Mutating a helical minibinder against bacterial ribosomal protein bL17

Target, the large ribosomal subunit protein bL17: MRHKVKRKKLNMQRDHRKALLRNLATSIILFENVKTTSAKAKQVRPIVERLITKAKTKDTVTAIRQIERVVFDDKAGKKLIEVLKDRYKDRPGGYTRIIKLGHRAGDAAEMVQIQLV

Starting binder, 74 residues: GKVAELFKRFVEEFLEEVGDEEFAEYMYENAEEMLQEYKDQFGGPDDEEAIRSFVKRQVKYNLKKVEEERRRQQ

Co-folded model of the target and the binder:
């Protein structure tokens, strides 16, 4: 249908943002220290924290299944289960820190560094 | 620059593998934001494998969302 292709063919701008956030969450898990905009960091923080909580609180099979719905990177999924679960076993929450870095050139977006603690 | 060229090359390669022109148009419309995110996160190194891995994840995440949206609209 040609009309499905016009304005509504892929009305996915919100979903593109969500995809960016999931990739950012993957980067935070893998590299533990990344720079991004303040807005994206605030949006991704709960995603990352919930992933770590799932790794800590669910049985391994359930945790893997739930993590794979969010993170499409095998290395990141394994790291959550094999490394981060144990690292944060005694910490009840607050697994991320945001550090302000000032403004990016060009559009002056507020930049931050988001880290695993 | 070289990073932008590699980025666009890998986007095209993965989109050809997918073989979905409507999805390809969607990804091309968003390619500059994806490139900016790579530059923000890592400083934009011209590391071919890092760029390829980042682009591959972006394509996979977006394809999943588009397929889910198509099912809801069917």
């Amino acid at each position: 249908m040609r009309h499905k292709v016009k304005r509504k063919k892929l009305n996915m701008q919100r979903d593109h943002r969500k995809a960016l956030l999931r990739n950012l969450a993957t980067s935070i898990i893998l590299f533990e220290n990344v720079k991004t905009t303040s807005a994206k960091a605030k949006q991704v923080r709960p995603i990352v924290e919930r992933l770590i909580t799932k790794a800590k609180t669910k049985d391994t099979v359930t945790a893997i299944r739930q993590i794979e719905r969010v993170v499409f990177d095998d290395k990141a999924g394994k790291k959550l289960i094999e490394v981060l679960k144990d690292r944060y076993k005694d910490r009840p929450g607050g697994y991320t820190r945001i550090i302000k870095l000032g403004h990016r050139a060009g559009d002056a977006a507020e930049m931050v560094q988001i880290q695993l603690v | 620059g070289k990073v932008a060229e590699l980025f666009k090359r890998f986007v095209e390669e993965f989109l050809e593998e997918v073989g979905d022109e409507e999805f390809a148009e969607y990804m091309y419309e968003n390619a500059e934001e994806m490139l900016q995110e790579y530059k923000d996160q890592f400083g934009g190194p011209d590391d071919e494998e890092a760029i390829r891995s980042f682009v591959k994840r972006q394509v996979k995440y977006n394809l999943k969302k588009v397929e889910e949206e198509r099912r809801r609209q069917q």

The site was a largely helical face of bL17. His16, Leu20 and Asn23 ran along its middle, with Phe31, Phe72 and the basic Arg22, Lys40 and Arg104 around them. The binder met this face with its second and third helices. All structures and binding effects here were computed, and would take experiments to confirm. Each mutant was made from the best design so far, the incumbent, and compared with it.

Mutant 1 changed glutamate 37 to aspartate, and predicted affinity rose. On the second helix, Glu37 had rested against target Leu20, hydrogen-bonded to Thr36 and formed a salt bridge with Lys40. The shorter Asp37 kept only the salt bridge, and binder Asn62 lost its hydrogen bond to target His16. These losses did not explain the gain, though a short acid evidently sufficed to reach the lysine. The mutant became the incumbent.

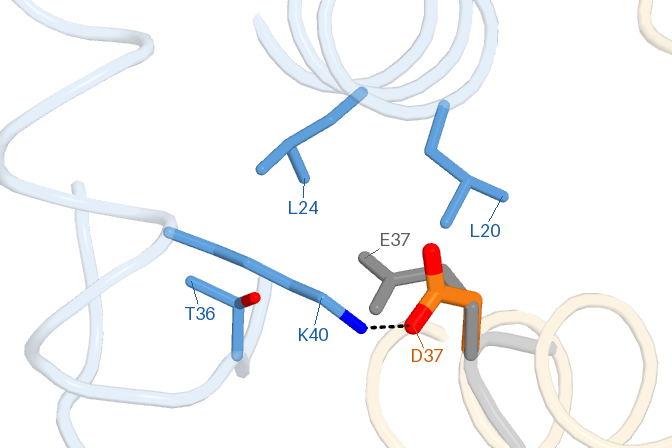
Glutamate 37 to aspartate, with the old side chain gray, the new one orange, and target Leu20, Leu24, Thr36 and Lys40 blue. Dashes in these pictures mark polar contacts in a single prediction; the discussion ignores those that don't recur across predictions.

Mutant 2 combined asparagine 30 to arginine, lysine 60 to isoleucine and asparagine 62 to lysine, and was far inferior by the score. In the incumbent, Asn30 had hydrogen-bonded to target His16, Asn62 had lain near that histidine, and Lys60 had touched target Phe72. The mutant could not be placed reliably, so its contacts were unknown. Putting positive charges near His16 on an already basic target was a plausible cause.

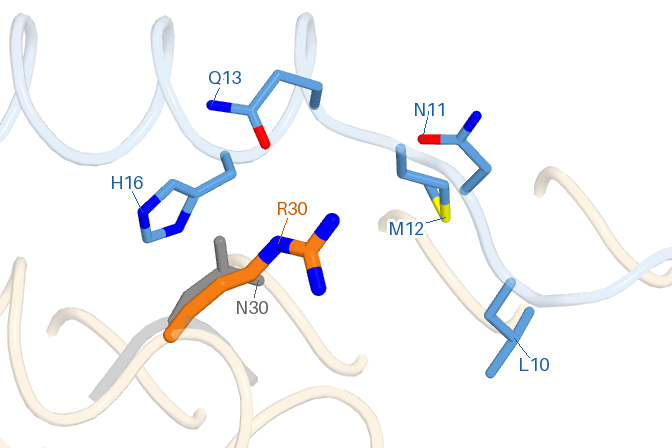
Asparagine 30 to arginine, near target Met12, Gln13 and His16.

Mutant 3, tyrosine 26 to phenylalanine, left predicted affinity about the same. The ring on the second helix still lay against target Met12 and His16 and now reached Leu10, but the hydrogen bond to the His16 backbone went with the hydroxyl. Binder Asn62 regained its bond to that histidine. The hydroxyl appeared dispensable, though the incumbent kept its tyrosine.

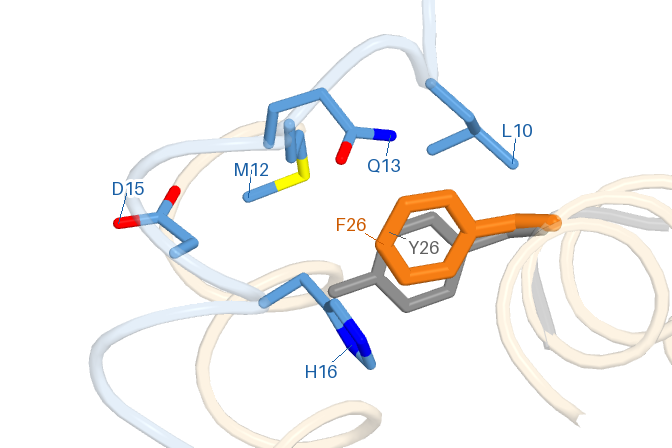
Tyrosine 26 to phenylalanine, beside target Leu10, Met12 and His16.

Mutant 4 carried glutamate 22 to arginine, phenylalanine 54 to valine and tyrosine 61 to phenylalanine, and was expected to be a much weaker binder. Binder Glu22 had touched target Leu10, and binder Phe54 target Asn23. Tyr61, on the third helix, had nestled among target Ala19, Arg22, Asn23, Val71 and Phe72, hydrogen-bonding to Thr26 and the Phe72 backbone. Phenylalanine could not make those bonds, but no trustworthy complex emerged and the blame could not be divided.

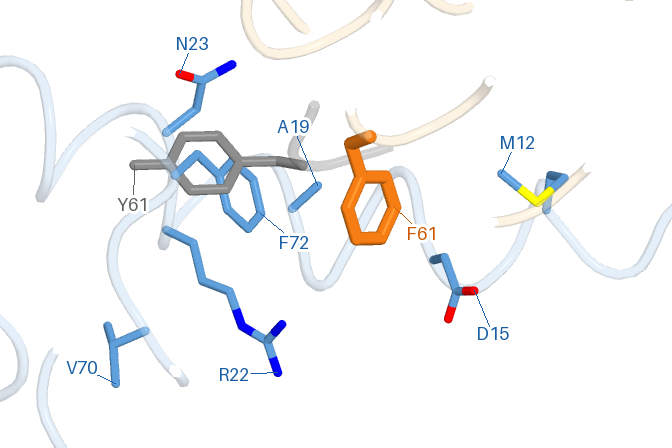
Tyrosine 61 to phenylalanine, with target Ala19, Arg22, Asn23 and Phe72.

Mutant 5 changed glutamine 73 to glutamate, and predicted affinity fell. Gln73, near the binder's C terminus, had no lasting partner, and the glutamate only grazed target Lys8. Elsewhere, binder Glu22 gained a salt bridge to Lys8 and binder Tyr26 a bond to the target Met12 backbone, while packing against target Leu10 and Met12 thinned. That lost hydrophobic contact may have outweighed the polar gains.

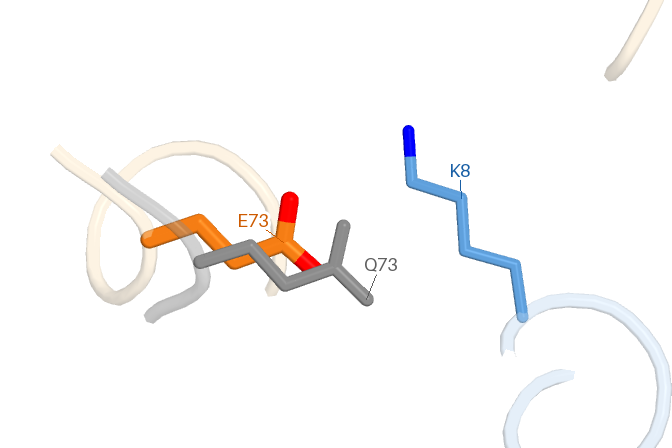
Glutamine 73 to glutamate, near target Lys8.

Mutant 6 brought together tyrosine 26 to lysine, aspartate 40 to histidine and valine 66 to aspartate, a set expected to hurt greatly. Binder Tyr26 and Val66 had between them covered target Leu10, Met12 and His16, while binder Asp40 had paired with target Arg104. The mutant's placement was uncertain. Charges against a hydrophobic patch and removal of the acid facing the arginine could each have contributed.

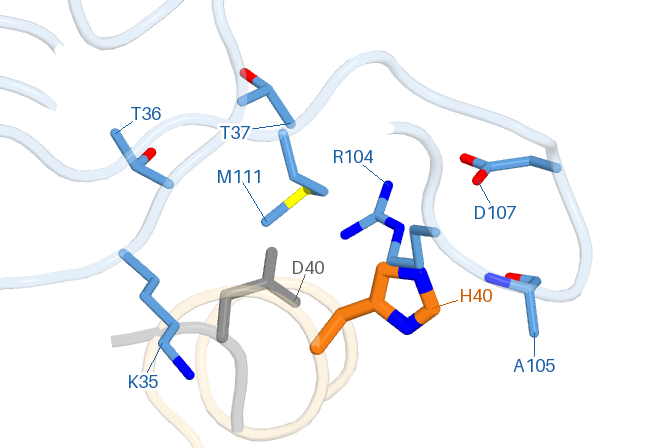
Aspartate 40 to histidine, laid onto the earlier design's pose, near target Lys35, Arg104 and Met111.

Mutant 7, aspartate 40 to glutamate, was inferior by the score. On the second helix, Asp40 had formed a salt bridge with target Arg104 and leaned on Met111. Glu40 bridged to both Arg104 and Lys40 of the target but left Met111, and binder Glu33 lost its own bridge to Lys40. The longer acid seemed to disturb its neighbours' arrangement, so matching the charge was not enough.

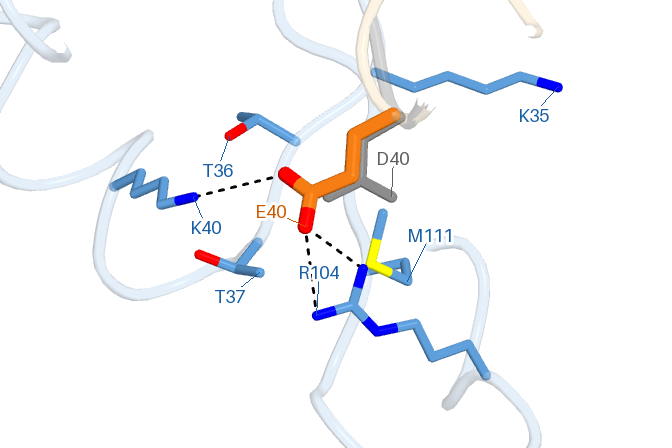
Aspartate 40 to glutamate, with target Lys40, Arg104 and Met111.

Mutant 8 changed lysine 60 to alanine, asparagine 62 to glutamate and lysine 65 to alanine, and predicted affinity rose sharply. All three lay on the third helix. Where Asn62 had only brushed the target, Glu62 hydrogen-bonded to His16 and sat against it and Ala19. Ala65 kept the contact with target Asp15 while removing a positive charge close to target Lys18 and Arg22. Ala60 largely gave up target Phe72, and binder Arg57 traded a salt bridge with target Asp73 for a hydrogen bond to Ser27. Less repulsion and a better hold on His16 were likely reasons, although their shares were not separated. All three changes were carried forward.

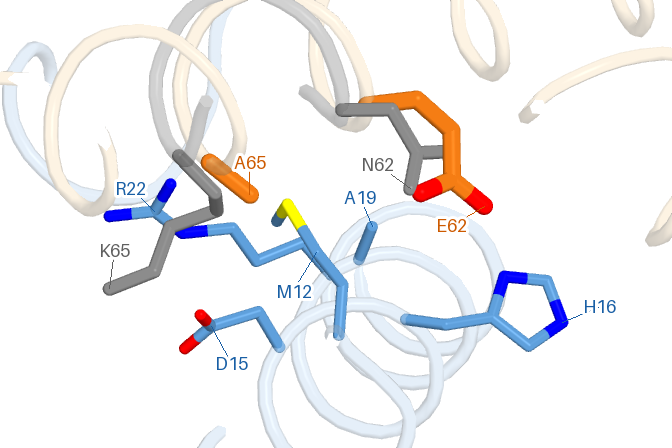
Lysine 65 to alanine and asparagine 62 to glutamate, facing target Asp15, His16, Ala19 and Arg22.

Mutant 9, glutamate 29 to alanine, was level with the incumbent by the score. Glu29 on the second helix had formed a salt bridge with target Lys9, and alanine made no stable contact. The pair was probably exposed enough to water to be worth little. The change was not kept.

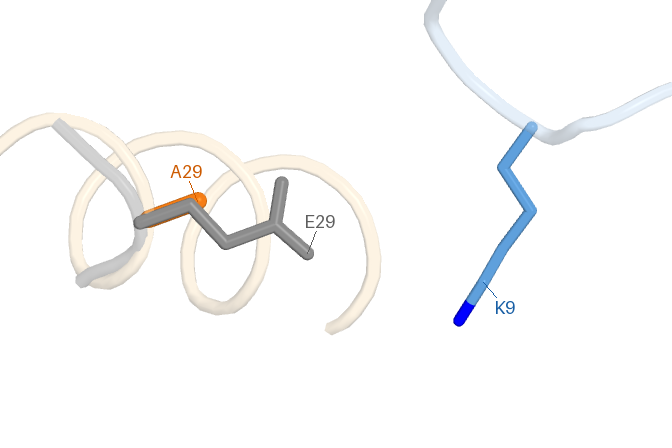
Glutamate 29 to alanine, beside target Lys9.

Mutant 10 changed tyrosine 61 to tryptophan, and predicted affinity fell steeply. The larger ring reached target Arg69 and Val70, but lost contact with Asn23 and the hydrogen bonds to Thr26 and the Phe72 backbone. Binder Gln58 also stopped packing against Asn23. This pocket appeared to suit tyrosine's size and hydroxyl, for which extra aromatic surface was no substitute.

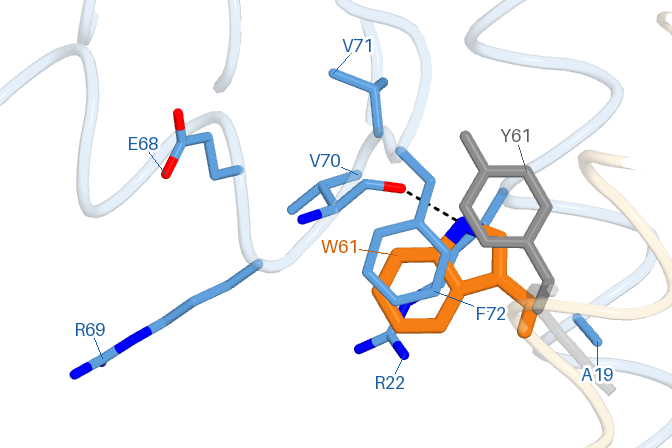
Tyrosine 61 to tryptophan, among target Ala19, Arg22, Arg69, Val70, Val71 and Phe72.

Mutant 11, glutamate 62 to tryptophan, was expected to be a far weaker binder. Trp62 still lay against target His16 and Ala19, but the hydrogen bond to His16 was gone. Filling the space therefore seemed insufficient. The lost bond, the lost negative charge or the added bulk could each have mattered.

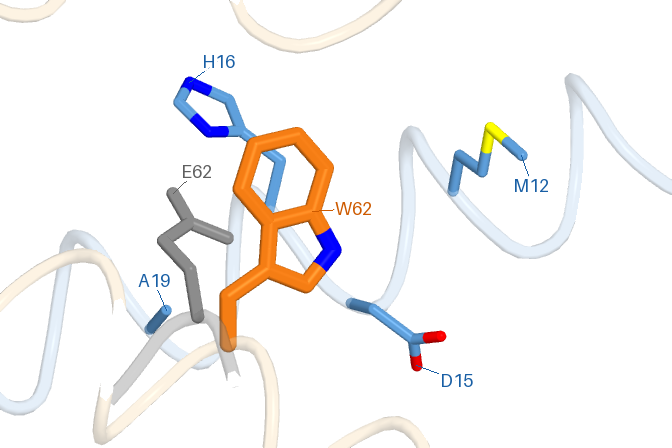
Glutamate 62 to tryptophan, next to target His16 and Ala19.

Mutant 12 changed glutamate 22 to glutamine, with no clear effect on predicted affinity. Glu22 had touched target Leu10 from the near end of the second helix, whereas the glutamine found no regular partner. Neither the contact nor the charge seemed important at this edge, and the incumbent stayed.

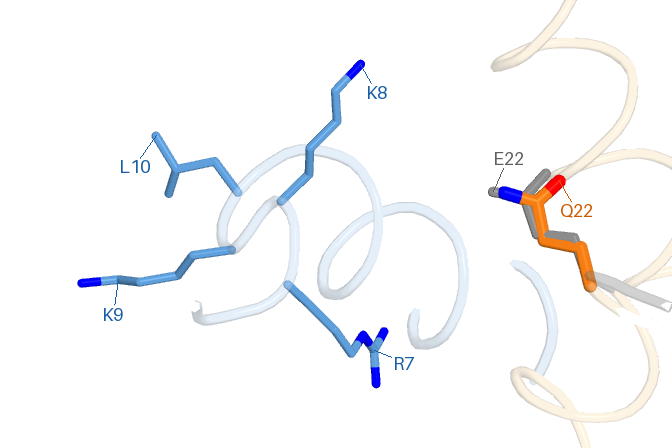
Glutamate 22 to glutamine, near target Arg7, Lys8, Lys9 and Leu10.

Mutant 13 combined asparagine 30 to leucine, arginine 57 to lysine and alanine 65 to glutamate, and was markedly inferior by the score. Leu30 lost touch with target His16. Lys57 formed a salt bridge with target Asp73 but lacked the arginine's hydrogen bonds to Asn23 and Ser27. Glu65 paired with target Arg22. Backbone hydrogen bonds also disappeared between binder Gln41 and target Lys35, and between binder Phe54 and target Asn23. The new salt bridges apparently could not pay for a disrupted central network.

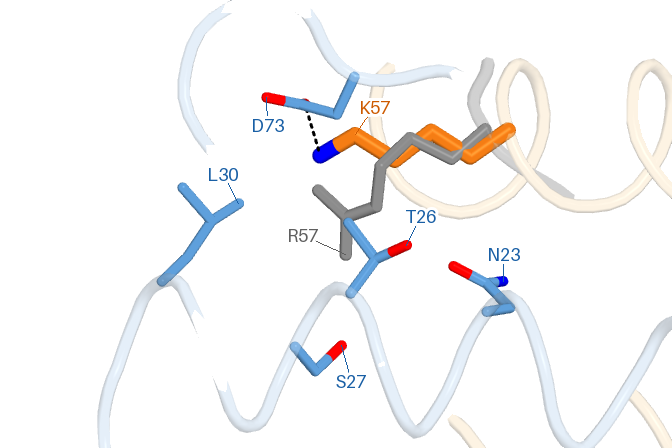
Arginine 57 to lysine, with target Asn23, Thr26, Ser27 and Asp73.

Mutant 14, glutamine 58 to arginine, brought a large fall in predicted affinity. Arg58 on the third helix stayed against target Leu20 and Asn23 but lost the glutamine's hydrogen bond to Asn23. The bonds from binder Phe54 to target Asn23 and from binder Gln41 to target Ser27 went too, although salt bridges formed farther along the helix. A long, charged side chain probably fitted this central spot less well than a neutral amide.

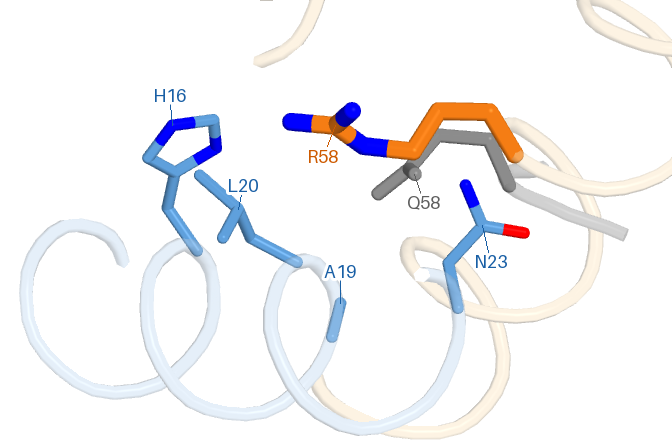
Glutamine 58 to arginine, facing target His16, Ala19, Leu20 and Asn23.

Mutant 15 carried phenylalanine 42 to tyrosine, phenylalanine 54 to isoleucine and valine 66 to serine, which together were expected to hurt badly. The original residues had met target Phe31, Asn23 and Leu10, respectively. No dependable binding mode was found to show what replaced those contacts. As in mutant 4, a branched aliphatic residue at 54 accompanied a large loss, but neither mutant isolated it.

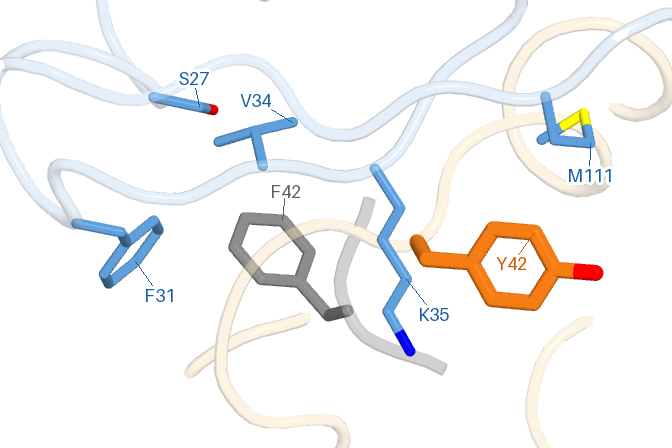
Phenylalanine 42 to tyrosine, near target Ser27, Phe31 and Val34.

Mutant 16 changed glutamate 22 to alanine, methionine 34 to leucine and aspartate 40 to serine, and predicted affinity dropped heavily. Ala22 left target Leu10, and Leu34 only skimmed target His16, where methionine had packed. Ser40 lost the salt bridge to target Arg104 and most of the contact with Met111, and binder Gln36 also let go of Arg104. Since position 22 had tolerated a change and position 40 had not, the serine was a reasonable suspect, though an unproven one.

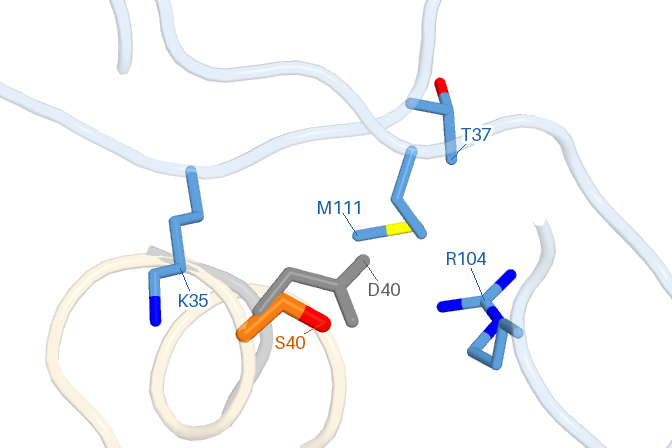
Aspartate 40 to serine, with target Lys35, Arg104 and Met111.

Mutant 17, with glutamate 33 to leucine, arginine 57 to glutamine and alanine 65 to methionine, was expected to bind much more weakly. Binder Glu33 had linked target His16, Leu20 and Lys40 through a hydrogen bond, packing and a salt bridge, of which leucine could offer only the packing. Binder Arg57 had bonded to target Asn23 and Ser27, a span that glutamine might not cover. The modelled complex was too uncertain to check either idea.

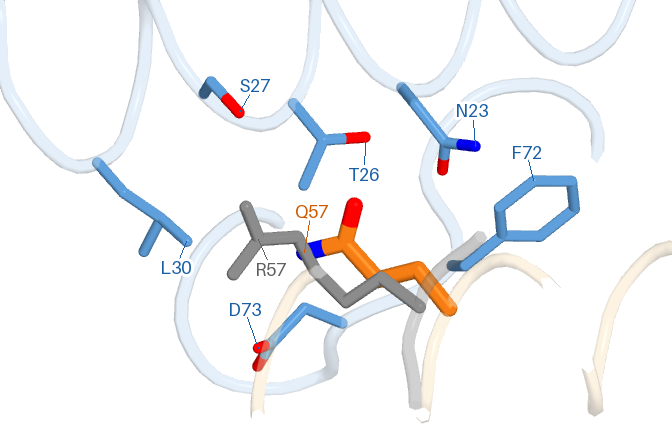
Arginine 57 to glutamine, beside target Asn23, Thr26, Ser27 and Asp73.

Mutant 18 combined glutamate 33 to asparagine, arginine 57 to methionine and alanine 60 to asparagine, and was far inferior by the score. It too had no well-defined position on the target. Binder Ala60 had hardly reached target Phe72, so losing the charge of Glu33 and the hydrogen-bond donors of Arg57 seemed the likelier cause. Neither binder residue had been changed alone.

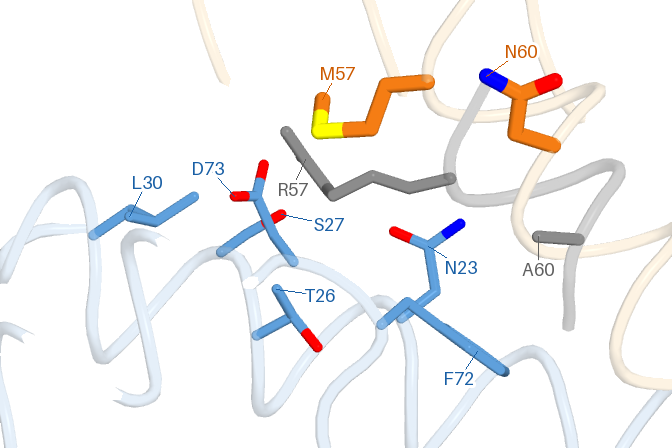
Arginine 57 to methionine and alanine 60 to asparagine, near target Asn23, Ser27, Phe72 and Asp73.

Mutant 19 changed methionine 34 to isoleucine, alanine 50 to leucine and lysine 64 to phenylalanine, and predicted affinity rose. Ile34 preserved the contact with target His16. On the third helix, Leu50 reached target Phe31, where alanine had made no lasting contact. Phe64 kept the lysine's contact with target Phe72 and added one with Arg22. Covering the target's phenylalanines and shedding another positive charge plausibly helped, although no single change could be credited. All three were kept.

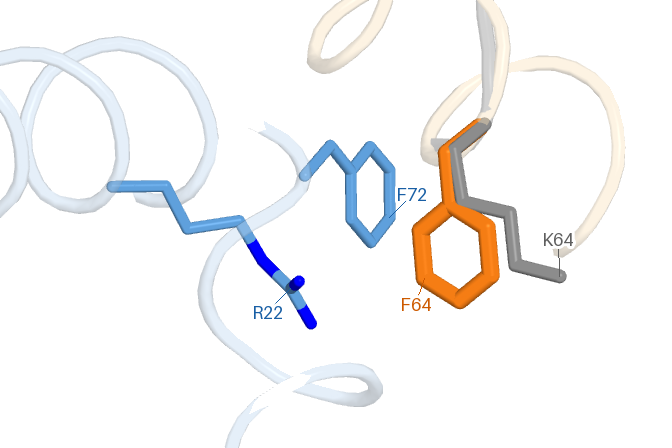
Lysine 64 to phenylalanine, with target Arg22 and Phe72.

Mutant 19 was the best design overall, far superior to the start by the score and with a confidently predicted interface. It differed from the start by Ile34, Asp37, Leu50, Ala60, Glu62, Phe64 and Ala65.

Final binder: GKVAELFKRFVEEFLEEVGDEEFAEYMYENAEEILQDYKDQFGGPDDEELIRSFVKRQVAYELFAVEEERRRQQ

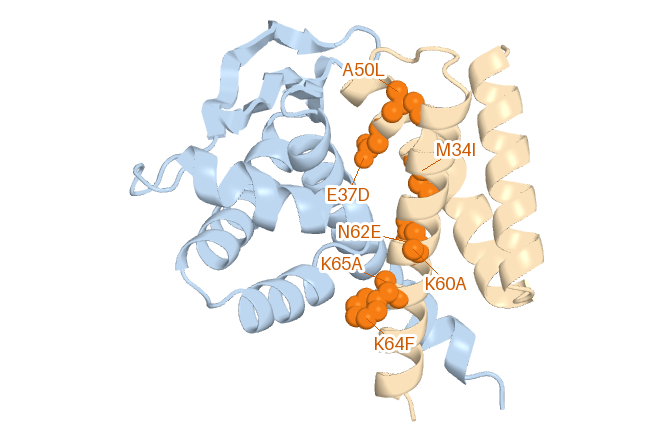
The final complex, with the target pale blue, the binder pale orange and the side chains that differ from the start as orange spheres.

Taken together, the predictions favored a closely fitted polar centre. The clearest evidence was for binder Tyr61, bonding to target Thr26 and the Phe72 backbone, binder Gln58, offering a neutral amide to target Asn23, and binder Glu62, bonding to target His16. A single bulkier replacement at any of these greatly lowered predicted affinity. Binder Arg57 and Gln41 belonged to the same network, although the first was changed only in combinations and the second never.

Along the second helix, the predictions favored acids facing target Lys40 and Arg104: glutamate at 33, and aspartate in preference to glutamate at 37 and 40. On the evidence of combined changes, they also favored alanines over the lysines at binder positions 60 and 65, and hydrophobic side chains at 50 and 64 against target Phe31 and Phe72. Either tyrosine or phenylalanine served at binder position 26, and positions 22 and 29 tolerated neutral replacements. The things to avoid appeared to be new positive charge near target His16 or Asn23, loss of packing on target Leu10 and Met12 together, and extra bulk or salt bridges gained at the expense of the central hydrogen bonds.